Biochemist: The target is a bacterial rubrerythrin diiron-binding domain-containing protein: MNVLEFAINMENDGEKYYREQAELNRDNGLFVVCSMLADDEKNHAALLKSRYENRVFDLGEGSDVNRVGNVFSGLVDVGFYEKELLGQLDFYRLAANRERESVVLYSEMLEEAKVVREKEGSRDVLLFEFLIGQEEEHLRVLEELVKLLTHAEDWVENAEFGNREPY

The starting nanobody, numbered sequentially, is: EVQLVESGGGVVQPGRSLRLSCAASGFTSDYRRIHWVRQAPGKGLEWIGNIFSSGFTYYNPSLKSLVTISRDDSTNTLYLQMNSLRAEDTAIYYCARLRLLGDEFVADYWGKGTLVTVSS

This is the structural model for those sequences.
Amino acid sequence: MNVLEFAINMENDGEKYYREQAELNRDNGLFVVCSMLADDEKNHAALLKSRYENRVFDLGEGSDVNRVGNVFSGLVDVGFYEKELLGQLDFYRLAANRERESVVLYSEMLEEAKVVREKEGSRDVLLFEFLIGQEEEHLRVLEELVKLLTHAEDWVENAEFGNREPY
Amino acid sequence: EVQLVESGGGVVQPGRSLRLSCAASGFTSDYRRIHWVRQAPGKGLEWIGNIFSSGFTYYNPSLKSLVTISRDDSTNTLYLQMNSLRAEDTAIYYCARLRLLGDEFVADYWGKGTLVTVSS
């Protein structure tokens, strides 16, 4: 079974995974974050498909991290949506694990590409290095989101009970 | 030593369901290296799917609606649930350790398999 076919399927499932989460957040800033993640997964599937079909492809620059930073700043000012966002914490923890597993897979594919003849393997090395970097950036975004939501959860709990967070 | 033991095969009627088991030993944490594959008479190996340690499953798109893979970490056992079985699902079913060789998954270890025969 071809490893590129497996990776294409994984990225297509990842796009659907994030696209569905984006729809749940259509009325808040997490729509932008989840849509960016979904769009990146779609691009990864397209790159892998082009490689699988031995077509020319361009790696590009990846997602605009400034847009993510703006969303995270806005979440500090959350009003009505705080409880609904906290209910999503487990999703983002699981998503981070998915990204870690993708990094492992692409790292294995990178190592296989390095043992191929220099010229033929260098295209695949560049592709897999790009995909690894993309998935590591996704992981960093998701870890920051989990951190932010965890702090927000502590503030809501303390306000409801009139207590401060334990030392 | 790595050992993979498949069980649960047999003769079933079309439209029925069947659950196969794969008992794995010698593995501690690498379920992404254990996949379900099958070989129909006179045909090559067909990849069915796998399950990652996170619980995410990946399937052959042509089989995705018919199969479910699960695991029990306490017994190091993988399961393959098959539904709405058809005569074309007659095959020897293997769980196999796959490794990468270039851009291909290749089995570097598997058991004897378990035969599933779908016949009226």
């Amino acid at each position: 079974m071809n490893v590129l076919e497996f990776a294409i399927n994984m990225e297509n499932d990842g796009e659907k995974y994030y696209r569905e989460q984006a729809e749940l957040n259509r009325d808040n800033g997490l729509f932008v974050v989840c849509s960016m993640l979904a769009d990146d997964e779609k691009n990864h599937a397209a790159l892998l498909k082009s490689r699988y079909e031995n077509r020319v492809f361009d790696l590009g620059e990846g997602s605009d991290v400034n847009r993510v930073g703006n969303v995270f700043s806005g979440l500090v000012d959350v009003g009505f949506y705080e409880k609904e966002l906290l209910g999503q914490l487990d999703f983002y923890r699981l998503a981070a694990n998915r990204e870690r597993e993708s990094v492992v897979l692409y790292s294995e594919m990178l190592e296989e590409a390095k043992v191929v003849r220099e010229k033929e393997g260098s295209r695949d090395v560049l592709l897999f290095e790009f995909l690894i970097g993309q998935e590591e950036e996704h992981l960093r975004v998701l870890e920051e989101l989990v951190k932010l939501l965890t702090h927000a959860e502590d503030w809501v709990e303390n306000a409801e009970f009139g207590n401060r967070e334990p030392y | 030593e790595v050992q993979l033991v498949e069980s649960g095969g047999g003769v079933v009627q079309p439209g029925r369901s069947l659950r196969l088991s794969c008992a794995a030993s010698g593995f501690t944490s690498d379920y992404r290296r254990i996949h379900w594959v099958r070989q129909a008479p006179g045909k090559g190996l067909e990849w069915i799917g796998n399950i990652f340690s996170s619980g995410f499953t990946y399937y052959n798109p042509s089989l995705k609606s018919l199969v479910t893979i699960s695991r029990d970490d306490s017994t190091n056992t993988l399961y393959l649930q098959m539904n709405s079985l058809r005569a074309e699902d007659t095959a020897i079913y293997y769980c196999a350790r796959l490794r990468l060789l270039g851009d291909e998954f290749v089995a570097d270890y598997w058991g004897k398999g378990t035969l599933v025969t779908v016949s009226s």

Structural biologist: All structures and binding effects here are computed predictions, not measurements.

Biochemist: In the binder's CDR2, Ser53 hydrogen-bonds to target Glu101. What does changing serine 53 to alanine do?

Structural biologist: The design ranks about level with the start, which remains the incumbent. Ala53 only grazes Glu101, and binder Ser54 loses a hydrogen bond to it too, suggesting these bonds contribute little.

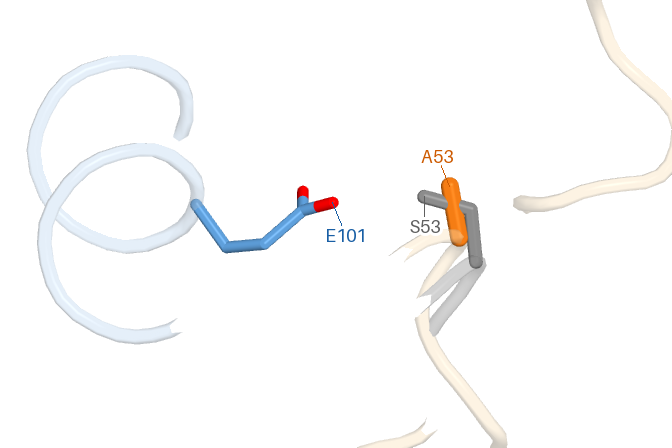
Serine 53 to alanine beside target Glu101, with the old side chain gray, the new orange and target residues blue. The close-ups each come from a single predicted structure, whose polar contacts are dashed; the discussion ignores those that don't recur across predictions.

Biochemist: And serine 53 to aspartate, replacing that same hydroxyl?

Structural biologist: Predicted affinity rises, making this the incumbent. Asp53 has a backbone hydrogen bond with target Glu101, though the contacts don't explain why one acid helps beside another.

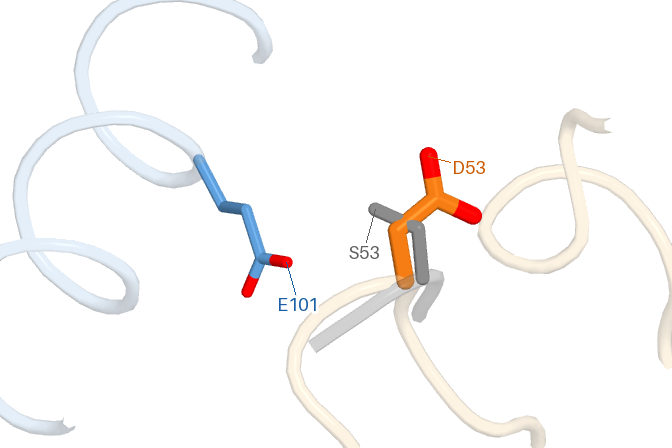
Serine 53 to aspartate beside target Glu101.

Biochemist: In CDR3, Asp103 hydrogen-bonds to target Asn2 and, backbone to backbone, Val3. What about aspartate 103 to leucine?

Structural biologist: That is predicted to stabilize the complex and is carried forward. Leu103 gives up Asn2, keeps the Val3 bond and rests against target Leu4 and Phe128. Covering this hydrophobic patch probably outweighs the lost polar contacts.

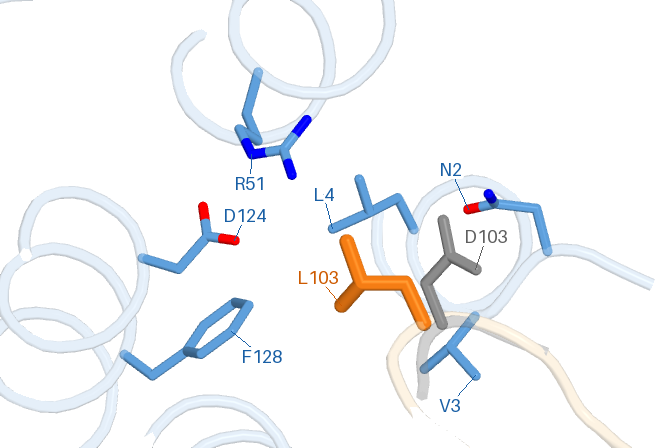
Aspartate 103 to leucine, with target Asn2, Val3, Leu4 and Phe128.

Biochemist: Binder Ser54 bonds to target Glu101 through backbone and side chain. How does serine 54 to histidine fare?

Structural biologist: It ranks lower than the incumbent. His54 trades Glu101 for a hydrogen bond to target Asn97. Glu101 gains a salt bridge with binder Arg32 but lies near the like-charged binder Asp53. A small hydroxyl seems to fit better than a ring.

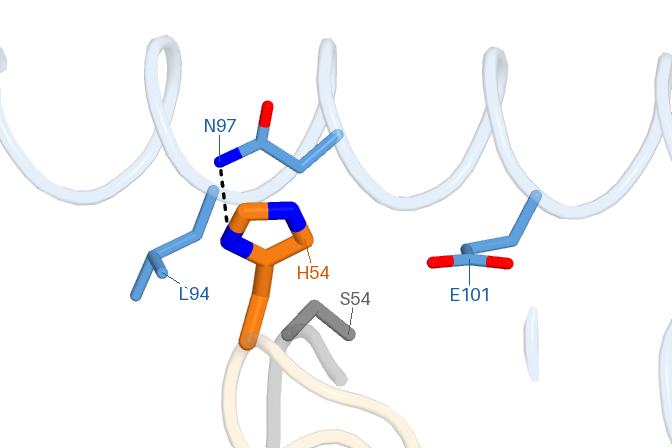
Serine 54 to histidine, with target Leu94, Asn97 and Glu101.

Biochemist: Take glycine 102 to serine, leucine 103 to aspartate and glutamate 104 to aspartate together. On the target, the glycine's backbone bonds to Glu112, the leucine meets Val3, Leu4 and Phe128, and the glutamate bonds to Asn2.

Structural biologist: Predicted affinity falls sharply, and the nanobody sits differently. Ser102 and Asp103 make no lasting contact, while Asp104 bonds to Asn2 but approaches the negative target Glu5. Losing the leucine plausibly contributes, though no change is isolated.

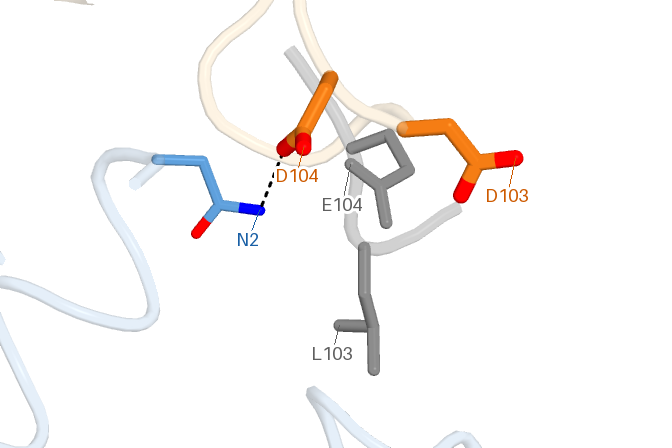
Leucine 103 to aspartate and glutamate 104 to aspartate near target Asn2, with the old binder overlaid on the new pose.

Biochemist: What about glycine 102 to histidine alone, at that backbone bond to target Glu112?

Structural biologist: The predicted effect is negative. The bond survives, while binder Tyr58 loses contact with target Asp13. Perhaps the loop needs glycine's flexibility; the local contacts give no explanation.

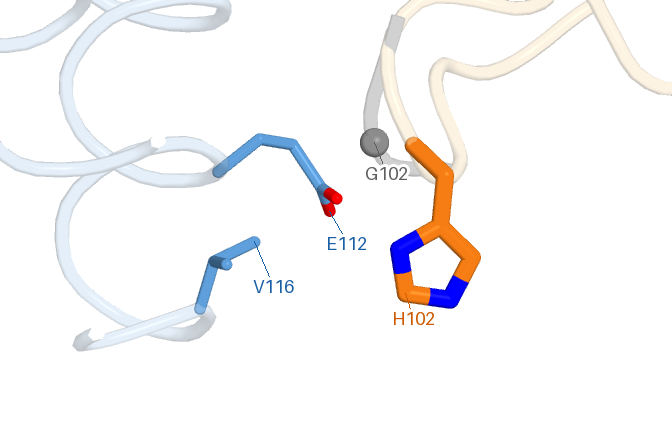
Glycine 102 to histidine, with target Glu112 and Val116.

Biochemist: Binder Phe52 lies against target Phe6 and Glu101. What follows from phenylalanine 52 to arginine?

Structural biologist: Predicted affinity is essentially unchanged, so the incumbent stays. Arg52 touches Glu101 without a salt bridge, and both it and binder Asn50 lose Phe6. Favorable charge may offset the lost packing.

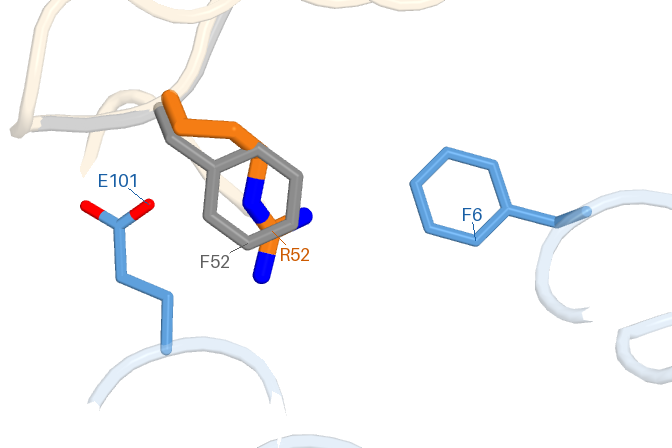
Phenylalanine 52 to arginine, with target Phe6 and Glu101.

Biochemist: Binder Phe56 contacts target Tyr17, Leu94 and Arg98. How about phenylalanine 56 to tryptophan?

Structural biologist: It ranks about the same and isn't kept. Trp56 retains those partners and adds a hydrogen bond to Leu94's backbone, while binder Tyr58 loses target Asp13. Either aromatic ring apparently covers this surface adequately.

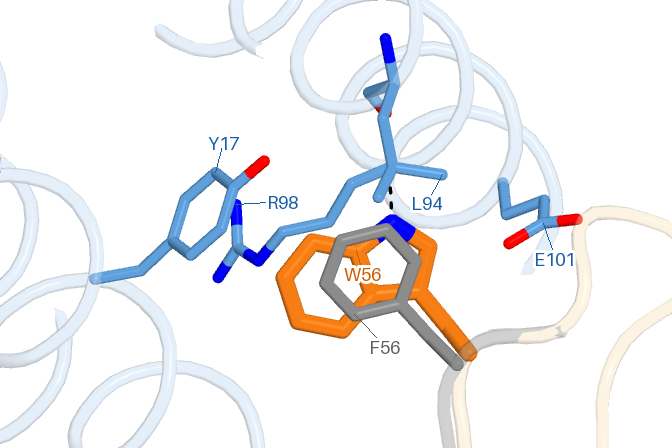
Phenylalanine 56 to tryptophan, with target Tyr17, Leu94 and Arg98.

Biochemist: Now combine phenylalanine 52 to histidine, leucine 101 to tyrosine and leucine 103 to tyrosine. Phe52 touches target Phe6 and Glu101, Leu101 skims target Glu112, and Leu103 covers target Leu4 and Phe128.

Structural biologist: Together they are predicted to destabilize the complex greatly. His52 loses Phe6, and Tyr101 stays peripheral. Tyr103 leaves Leu4, keeps Phe128 and reaches target Glu112, Ala113 and Asp124, hydrogen-bonding to that aspartate. Binder Ser54 also loses its bonds to Glu101. Disruption across both loops may be responsible, but no single change can be blamed.

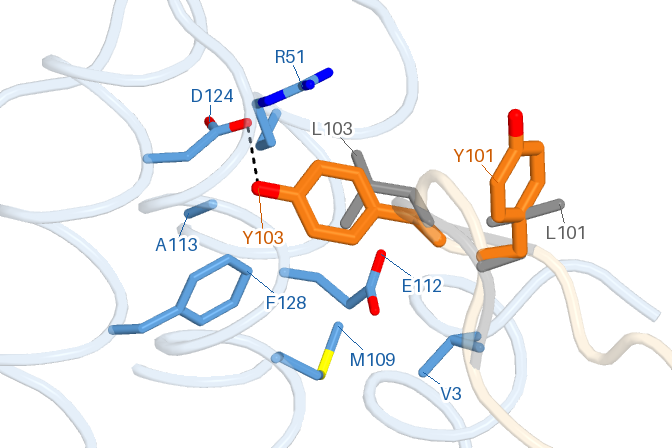
Leucine 103 to tyrosine and leucine 101 to tyrosine, with target Val3, Glu112, Asp124 and Phe128.

Biochemist: And leucine 101 to arginine, where the binder only skims target Glu112?

Structural biologist: The predicted effect is neutral, and leucine stays. Arg101 hardly reaches Glu112 either, so the opposite charges probably gain little.

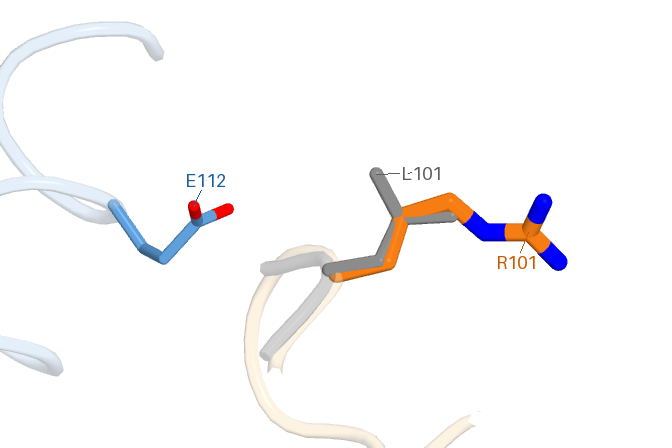
Leucine 101 to arginine beside target Glu112.

Biochemist: Consider arginine 33 to lysine, phenylalanine 52 to tryptophan and leucine 100 to isoleucine. Arg33, in CDR1, has no stable target partner, Phe52 meets target Phe6 and Glu101, and Leu100 touches target Val3, Glu108, Met109 and Glu112.

Structural biologist: This design ranks higher and becomes the incumbent. Trp52 adds target Met10 and Ser102, Ile100 keeps only Val3 and Glu112, and Lys33 brushes Glu108. The broader indole may fill the interface better, but the credit belongs to the set.

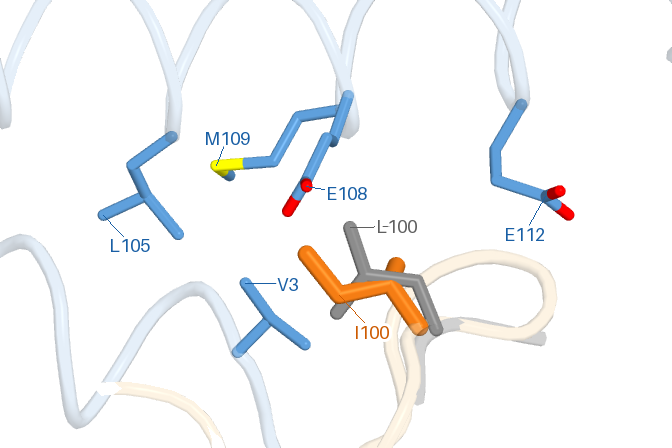
Leucine 100 to isoleucine, with target Val3, Glu108, Met109 and Glu112.

Biochemist: What of arginine 32 to tyrosine, aspartate 53 to serine and glycine 102 to leucine? Arg32 now forms a salt bridge with target Glu108, while Asp53 and Gly102 make backbone bonds to target Glu101 and Glu112, respectively.

Structural biologist: Predicted affinity falls. Tyr32 exchanges the bridge for contact with target Val104, Ser53 adds a hydrogen bond to Glu101, and Leu102 reaches target Val116. Losing the bridge could matter, but the single changes also favor aspartate over serine at 53 and hint at a preference for glycine at 102.

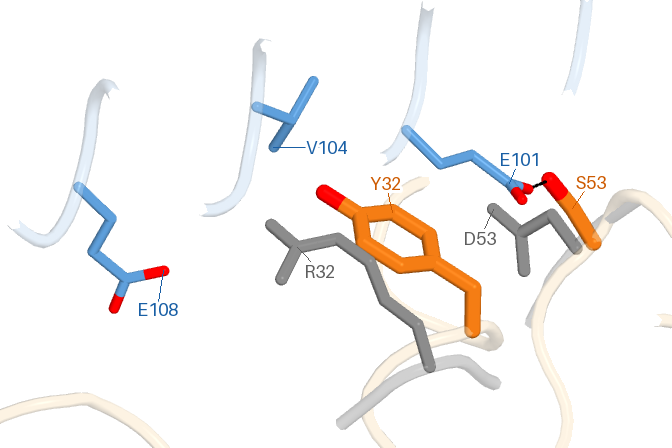
Arginine 32 to tyrosine and aspartate 53 to serine, with target Glu101, Val104 and Glu108.

Biochemist: Binder Tyr58 rests on target Phe6 and Met10 and hydrogen-bonds to Arg98. What does tyrosine 58 to tryptophan do?

Structural biologist: The ranking hardly moves, and the incumbent stands. Trp58 touches all three plus target Asp13, but lacks the hydrogen bond, and binder Asn50 loses Phe6. Gains and losses may cancel.

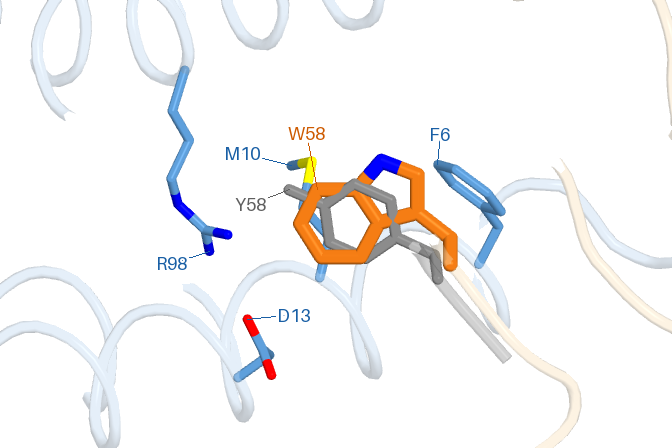
Tyrosine 58 to tryptophan, with target Phe6, Met10, Asp13 and Arg98.

Biochemist: His35, in CDR1, has no persistent target contact. What happens with histidine 35 to arginine?

Structural biologist: The predicted effect is strongly negative. Arg35 finds no steady partner either, yet binder Arg32, Asn50 and Trp52 lose target Glu108, Phe6 and Met10, respectively. The long, charged side chain probably disturbs neighbors that shape the binding surface.

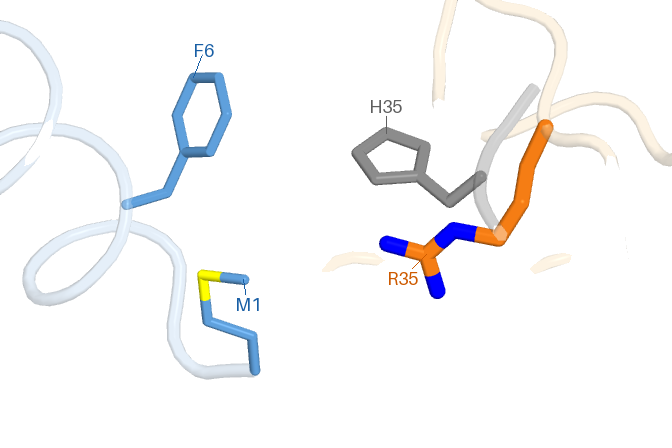
Histidine 35 to arginine, with target Met1 and Phe6.

Biochemist: How about tryptophan 52 to histidine, glycine 102 to glutamate and phenylalanine 105 to tyrosine? Trp52 spans target Phe6, Met10, Glu101 and Ser102, Gly102 bonds to target Glu112, and Phe105 nestles against target Met1, Val3 and Phe6.

Structural biologist: The combination ranks lower. Glu102 and Tyr105 preserve their predecessors' contacts, but His52 keeps only Glu101, now with a hydrogen bond. Binder Asp53 and Tyr58 lose their hydrogen bonds to the target. Reduced packing at 52 is one possible cause, inseparable here from the other changes.

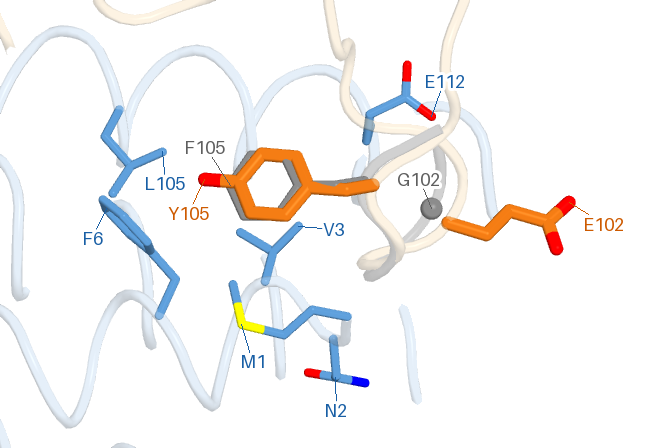
Phenylalanine 105 to tyrosine and glycine 102 to glutamate, with target Met1, Val3, Phe6 and Glu112.

Biochemist: Which design ranks highest overall?

Structural biologist: The one combining arginine 33 to lysine, phenylalanine 52 to tryptophan, serine 53 to aspartate, leucine 100 to isoleucine and aspartate 103 to leucine. It ranks far above the start, with a confidently predicted interface: EVQLVESGGGVVQPGRSLRLSCAASGFTSDYRKIHWVRQAPGKGLEWIGNIWDSGFTYYNPSLKSLVTISRDDSTNTLYLQMNSLRAEDTAIYYCARLRILGLEFVADYWGKGTLVTVSS

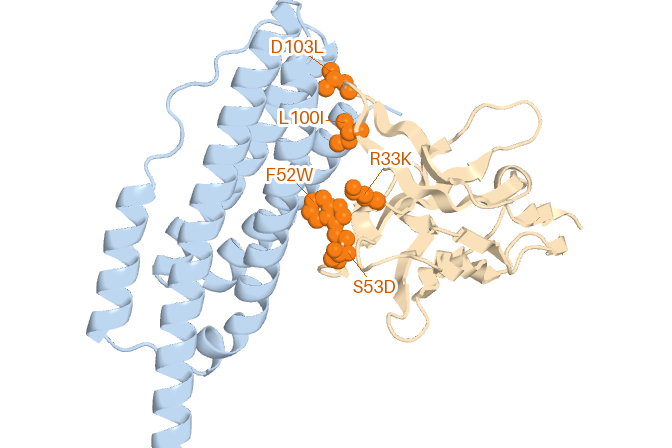
The final complex, target pale blue and binder pale orange, with side chains differing from the start as orange spheres.

Biochemist: So what does this target want from a binder?

Structural biologist: The predictions favor hydrophobic cover around its N-terminal helix: leucine at binder position 103 against target Leu4 and Phe128, and aromatics at 52, 58 and 105 around target Phe6. Tryptophan at 52 is supported only as part of a combination. Either phenylalanine or tryptophan serves at 56, against target Tyr17, Leu94 and Arg98.

Around that core, the favored design has CDR3 backbone bonds to target Met1, Val3 and Glu112, binder Asp53 and Ser54 at target Glu101, and salt bridges from binder Arg32 and Lys64 to target Glu108 and Asp13.

The predictions argue against arginine at 35, histidine at 54, replacing glycine at 102 and aspartate at 103. Larger rings at 56 or 58, or a positive charge at 101, bring no expected gain.